Student: The target is the SPOR domain-containing protein from Paenacidovorax monticola: MQAKRYYITVGVFADGANARKVDKQLRQAKLPTQVQTVGTNKGEYTRVRAGPFRKASEARAAARRIRAMGLEAVVFQQR

The starting antibody Fv, numbered sequentially along each chain, is: VH: EVQLVQSGAEVKKPGASVKVSCKASGFTSTNDYTHWVRQRPGQGLEWIGWINTSNGNTMFDPKFQGKARITVDASISTAYLELSRLRSDDTAVYYCSRGNLAYWGQGTLVTVSS VL: AVVMTQTPLSLPVTLGQPASISCKSSQSLQFNKRYNLLNWFQQRPGQSPKRLIYLASKRASGVPDRFSGSGSGTDFTLKISRVEAEDLGVYYCWQDMFTEYTFGQGTKLEIK

This is the structural model for those sequences.
Amino acid sequence: MQAKRYYITVGVFADGANARKVDKQLRQAKLPTQVQTVGTNKGEYTRVRAGPFRKASEARAAARRIRAMGLEAVVFQQR
Amino acid sequence: EVQLVQSGAEVKKPGASVKVSCKASGFTSTNDYTHWVRQRPGQGLEWIGWINTSNGNTMFDPKFQGKARITVDASISTAYLELSRLRSDDTAVYYCSRGNLAYWGQGTLVTVSS
Amino acid sequence: AVVMTQTPLSLPVTLGQPASISCKSSQSLQFNKRYNLLNWFQQRPGQSPKRLIYLASKRASGVPDRFSGSGSGTDFTLKISRVEAEDLGVYYCWQDMFTEYTFGQGTKLEIK
Repeated sequence: MQAKRYYITVGVFADGANARKVDKQLRQAKLPTQVQTVGTNKGEYTRVRAGPFRKASEARAAARRIRAMGLEAVVFQQR
Repeated sequence: EVQLVQSGAEVKKPGASVKVSCKASGFTSTNDYTHWVRQRPGQGLEWIGWINTSNGNTMFDPKFQGKARITVDASISTAYLELSRLRSDDTAVYYCSRGNLAYWGQGTLVTVSS
Repeated sequence: AVVMTQTPLSLPVTLGQPASISCKSSQSLQFNKRYNLLNWFQQRPGQSPKRLIYLASKRASGVPDRFSGSGSGTDFTLKISRVEAEDLGVYYCWQDMFTEYTFGQGTKLEIK
């Protein structure tokens, strides 16, 4: 089985420039990021997540930091 | 022109392994994921897992963990699905997909029989 | 894992009539009270799946406007306003809210 991992969904953006701004802000805060353009080559939306985190406590702490930046943070666990 | 082209059909005996390829062309260089999806005869779609093509990280549905391995060779824009210790119920069409399932390969039939 | 439940599993139709397919998730697919990360796919006989709907209600490029998606949270619907022969096949919902992605069981649209 894979080790448990936690992720934080931070944003869903129609405009990739906004997603890149958020990604940069997270990286500057030393948070791991995943940025995925969804859809065709032009993209239909871009999804920004933080993670992975190994522990739930690390994910919750990161989520609080993300919210303090004025961003959404939805923590979830993957198996 | 965006294209996902998969390797041809395979016939295998129980206990063998198979490696299916998926060559991508026409995609922009972005943080994208290649997904693999299985469809057994007469049944629905089952998500197997993904690989992040930029860093090689993978994720699997638990029922495929230890059964499936996903790799990428970025130099030829090709992702691979390897299935080990094949059983007859691994007989299926295997699809690759990108763009969060916006684009699909043509599928590869893997038949496992004695 | 998030369970996606489609109803019905088989939907007999008359050409030219509407069709409606339900998808219910075991967990909310809604992000920030605005986005629902739910997709619909069509698979015609002998073909690869094709995406119809993303973000619960947005049609993918090239998808006819007789297809519409609606719903939020845990309850979602795909509608075809007037079924055409080319619409026959199997329809799947798929969630991408969580990284352990899951499909519904499929709904087969077939002639009465």

Tutor: Nothing here comes from an assay; every structure and every effect on binding is a model's prediction.

Student: Does heavy Y103W + light K58N + light M97F make the binder less effective?

Tutor: No, it is predicted to be about equally effective, so the starting design stays. Heavy W103 rests on target T40 as the tyrosine did, but loses the hydrogen bond to target N41. Light 58 has no steady contact either way, and light F97 keeps the methionine's backbone bond to target R49.

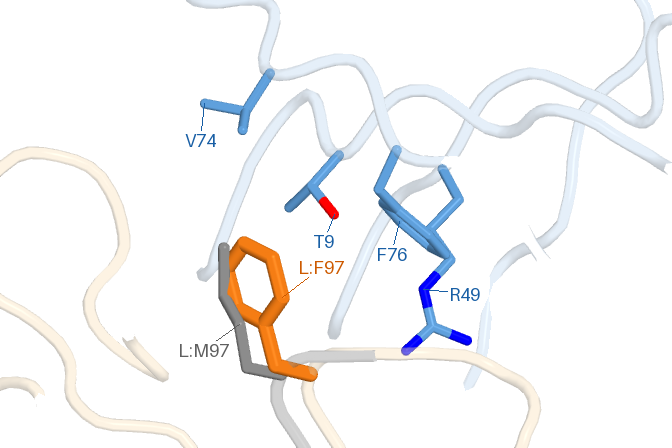
Light M97F near target T9, R49, V74 and F76, with the old side chain gray, the new one orange and the target's residues blue. Each close-up shows one of several predicted models, with close polar atoms joined by dashes; only those that persist from model to model count as bonds in the text.

Student: Is light Y54N + light E100D + light Y101D a gain-of-binding variant?

Tutor: No, it is predicted to lose binding heavily, and has no reliable pose. Light Y54 lay against target E44 and Y45, while light Y101 hydrogen-bonded to target R47 and R49. Aspartate complements arginine's charge, but may be too short to replace tyrosine.

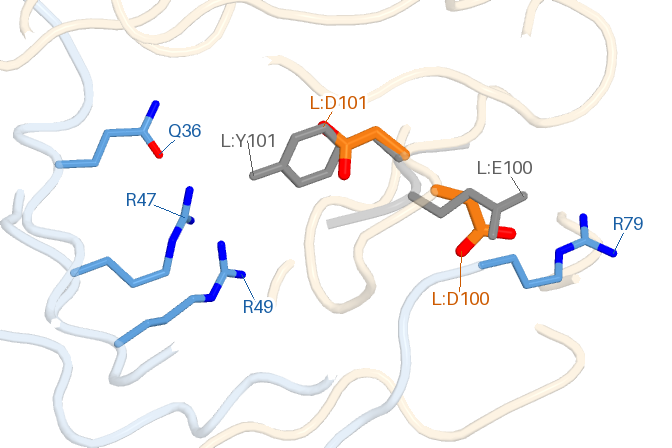
Light Y101D + light E100D, laid onto the earlier pose, with target Q36, R47, R49 and R79.

Student: Does heavy F27Y + heavy Y33G + light Y54E give the target a stronger partner?

Tutor: No, a much weaker one in the prediction, with no dependable pose. Glycine removes the heavy Y33 ring that leaned on target Q36, and light E54 would bring negative charge near target E44. Either could hurt.

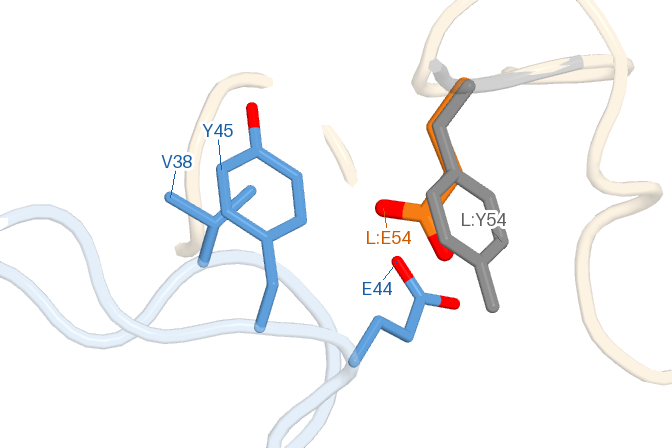
Light Y54E, laid onto the earlier pose, with target V38, E44 and Y45.

Student: Does light Y35L + light L37P + light F98L reduce affinity?

Tutor: Yes, predicted affinity decreases, and the pose is uncertain. Light Y35 covered target V12, and light F98 covered target F76. Leucine may fit these surfaces less well than a flat ring, and proline could distort CDR-L1.

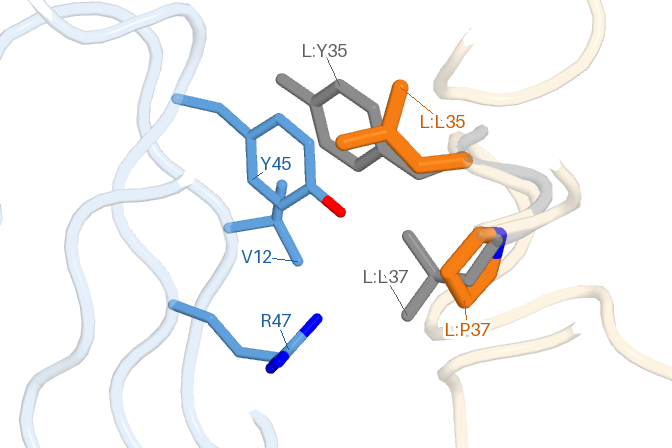
Light Y35L + light L37P, laid onto the earlier pose, with target V12, Y45 and R47.

Student: Does heavy N100G + light A60D + light E100P make the binder less effective?

Tutor: Yes, far less effective by prediction, with no trustworthy pose. Heavy N100 hydrogen-bonded to target Q36 and touched target V38, and glycine has no side chain for either job. The light residues only grazed the target, though proline might reshape CDR-L3.

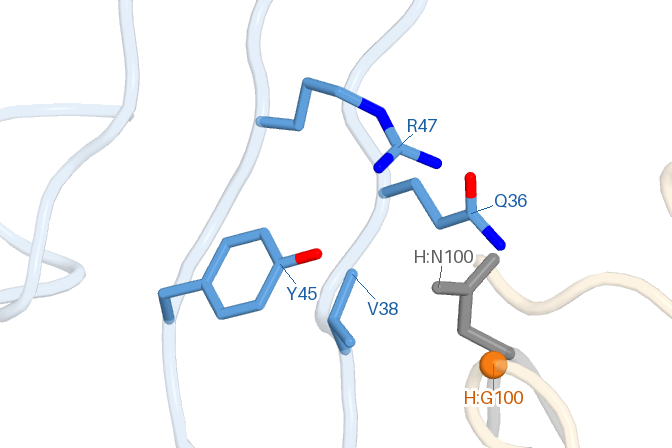
Heavy N100G, laid onto the earlier pose, with target Q36, V38, Y45 and R47.

Student: Should heavy D32Y + light F31Y + light Y35Q count as a gain of binding?

Tutor: No, it is expected to lose binding, and its pose is unresolved. Light F31 spread over target T9 through V12, E72 and V74, with light Y35 also on V12. More polar replacements may suit this largely nonpolar patch poorly.

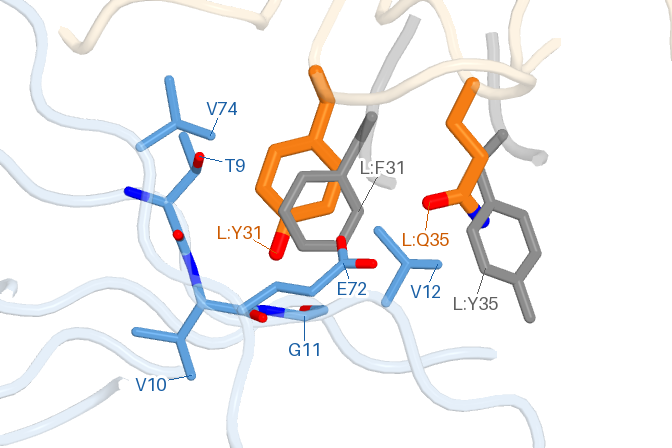
Light F31Y + light Y35Q with target T9, V10, G11, V12, E72 and V74.

Student: Does heavy G99L + light L37F + light M97F make a stronger partner?

Tutor: Yes, a far stronger one in the prediction, and it becomes the best design so far. Light F37 presses on target V12 and R47, which leucine only brushed, and light F97 adds contact with target F76. Heavy L99 gives up glycine's backbone bond to target G39. The pose shifts, and heavy Y33 gains a bond to the backbone of target V35. Fuller aromatic packing plausibly helps, but no mutation earns the credit alone.

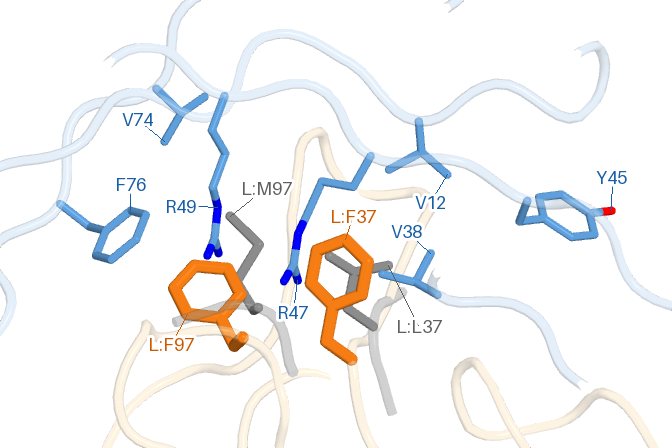
Light M97F + light L37F with target V12, V38, Y45, R47, R49, V74 and F76.

Student: From that design, does heavy W50Y + light F31P + light S61G reduce affinity?

Tutor: No, computed affinity seems steady, and the mutations are not kept. Heavy Y50 hydrogen-bonds to target Q34, which tryptophan scarcely reached. Light P31 retains only target T9 from the ring's broad patch, and light G61 leaves target K42. The pose shifts, and new CDR-H1 bonds to target T37 and N41 may compensate.

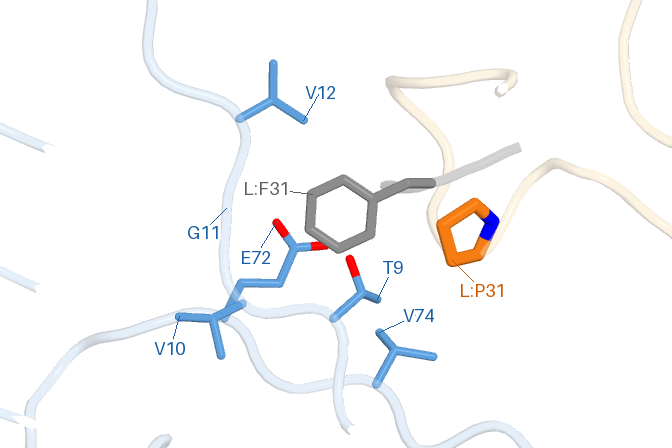
Light F31P with target T9, V10, G11, V12, E72 and V74.

Student: Is the binder less effective with light N32Y + light Y35V + light K58W?

Tutor: Yes, it is modelled as far less effective. Light Y32 loses asparagine's hydrogen bond to target E72, the smaller light V35 hardly reaches target V12, and light W58 loses lysine's bond and packing with target Y45.

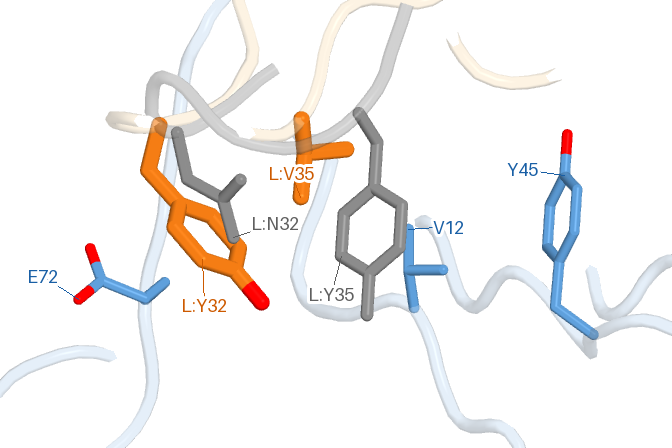
Light N32Y + light Y35V with target V12, Y45 and E72.

Student: Is heavy N31I + light Y35P + light D96Q a gain-of-binding variant?

Tutor: No, the predicted loss is large, and no pose is convincing. Heavy N31 had backbone bonds to target T37, and light D96 had one to target R47. Proline removes the light Y35 ring from target V12, and glutamine removes a negative charge near that arginine; both may matter.

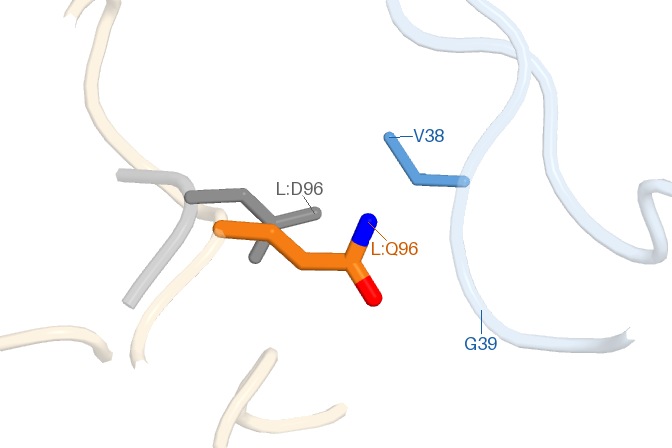
Light D96Q with target V38 and G39.

Student: Does the target get a stronger partner from heavy N100M + light F31Y + light Y54I?

Tutor: No, a far weaker one is predicted. Heavy M100 keeps target V38 but leaves T37. Light I54 trades target G39 and T40 for E44, and light Y101 loses its bond to target R47. Light Y31 adds hydrogen bonds to target V10 and E72, which apparently do not rescue the combination.

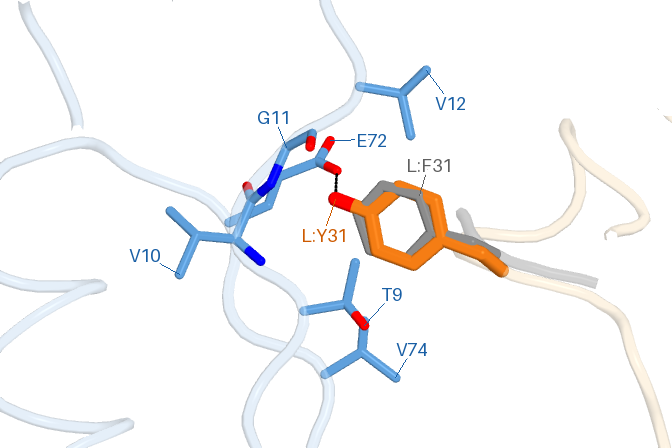
Light F31Y with target T9, V10, G11, V12, E72 and V74.

Student: Does light F31Y + light F37S + light F98G reduce affinity?

Tutor: Yes, modelled affinity falls. Light S37 loses the ring's packing on target V12 and R47. Light G98 keeps its backbone bond to target R49 but no longer covers F76. Light Y31 now bonds to the backbone of target V48, yet the missing rings probably count for more.

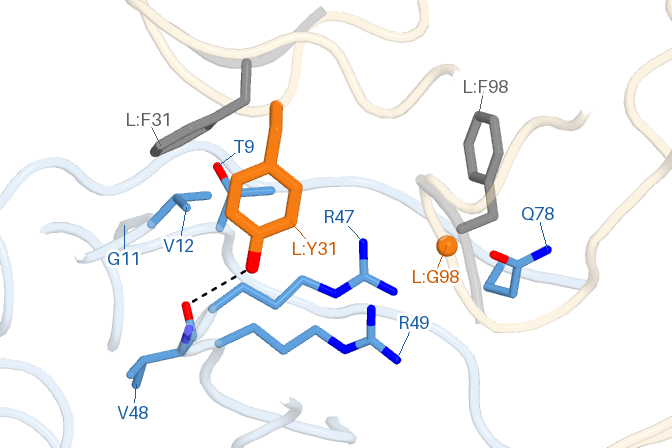
Light F31Y + light F98G with target T9, G11, V12, R47, V48, R49 and Q78.

Student: Does heavy N31Y + light F37I + light K58S leave the binder less effective?

Tutor: Yes, much less effective in the prediction. Heavy Y31 reaches new target surface, including R20 and T46, and hydrogen-bonds to target D23. But light I37 only skims target V12 and R47, and light S58 lets go of target Y45. Those losses seem to outweigh the added contact.

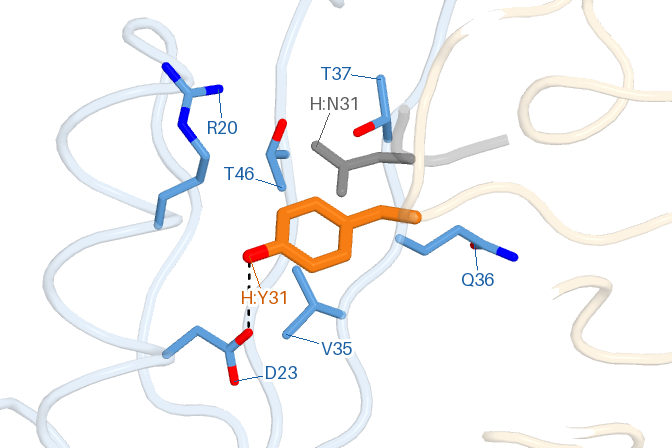
Heavy N31Y with target R20, D23, V35, Q36, T37 and T46.

Student: Should light F37L + light S61G + light T99Y be considered a gain of binding?

Tutor: No, it is computed to lose a great deal. Back as leucine, light 37 loses its packing on target V12 and R47, and light G61 leaves target K42. Light Y99 swaps threonine's bonds with target Q78 for bonds to Q34 and R49, and the pose shifts. Losing the light 37 ring is again a suspect.

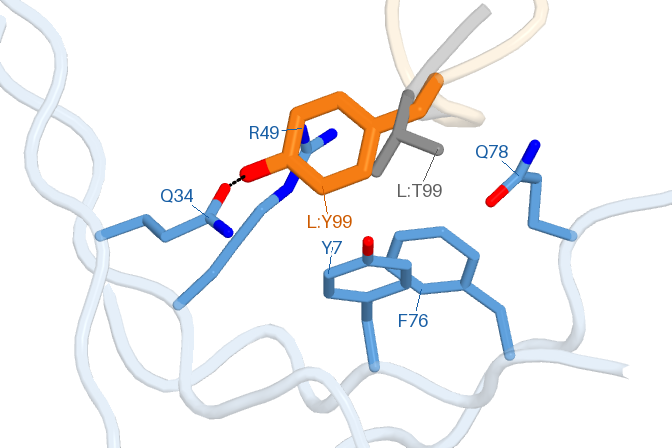
Light T99Y with target Y7, Q34, R49, F76 and Q78.

Student: Does heavy W50Y + heavy L99F + light S61D give the target a stronger partner?

Tutor: Yes, it is predicted to be stronger, and becomes the best design so far. Heavy F99 settles against target T37 and N41, whereas leucine just grazed G39. Heavy Y50 again bonds to target Q34, and heavy N100 regains its bond to target Q36. Light D61 loses serine's contact with target K42. The added ring and hydrogen bonds may share the credit.

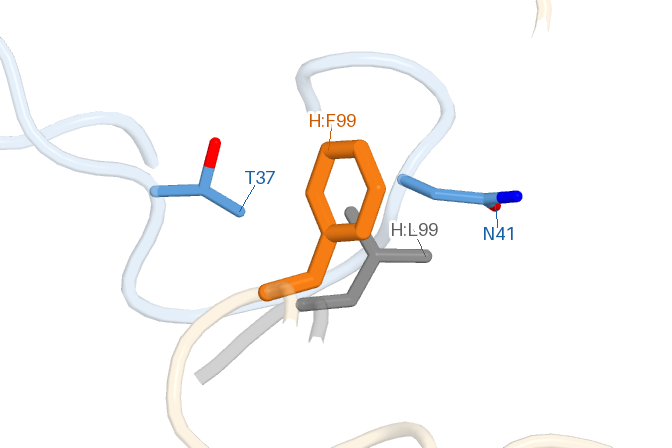
Heavy L99F with target T37 and N41.

Student: Which design is best overall?

Tutor: That one, which carries heavy W50Y + heavy G99F + light L37F + light S61D + light M97F relative to the start. It is predicted to bind far better, with a confidently modelled interface.

Its sequence is: VH: EVQLVQSGAEVKKPGASVKVSCKASGFTSTNDYTHWVRQRPGQGLEWIGYINTSNGNTMFDPKFQGKARITVDASISTAYLELSRLRSDDTAVYYCSRFNLAYWGQGTLVTVSS VL: AVVMTQTPLSLPVTLGQPASISCKSSQSLQFNKRYNFLNWFQQRPGQSPKRLIYLASKRADGVPDRFSGSGSGTDFTLKISRVEAEDLGVYYCWQDFFTEYTFGQGTKLEIK

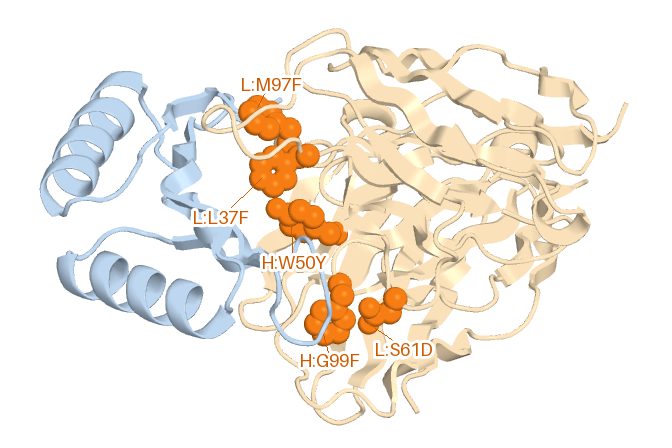
The whole final complex, with the target pale blue, the binder pale orange and side chains that differ from the start as orange spheres.

Student: What does this target want from a binder?

Tutor: The predictions favor aromatic rings across its strands: light F37 on target V12 and R47, light Y35 on target V12 and Y45, and light F98 on target F76. Light F31 covers target T9 through V74's neighboring surface, though proline was tolerated there in one combination. Around the target's T37 to N41 stretch, they favor rings at heavy 99 and light 54.

They also favor polar groups that reach their partners: heavy Y50 to target Q34, heavy N100 to target Q36, light Y101 to target Q36 and R47, light N32 to target E72, and light K58 to target Y45. Light 96 to 98 add backbone bonds to target R47 and R49.

They disfavor giving up the rings at light 35, 37, 54 and 98, or replacing heavy N100, even when new hydrogen bonds appear elsewhere. Since mutations always came in groups, each of these preferences is an inference.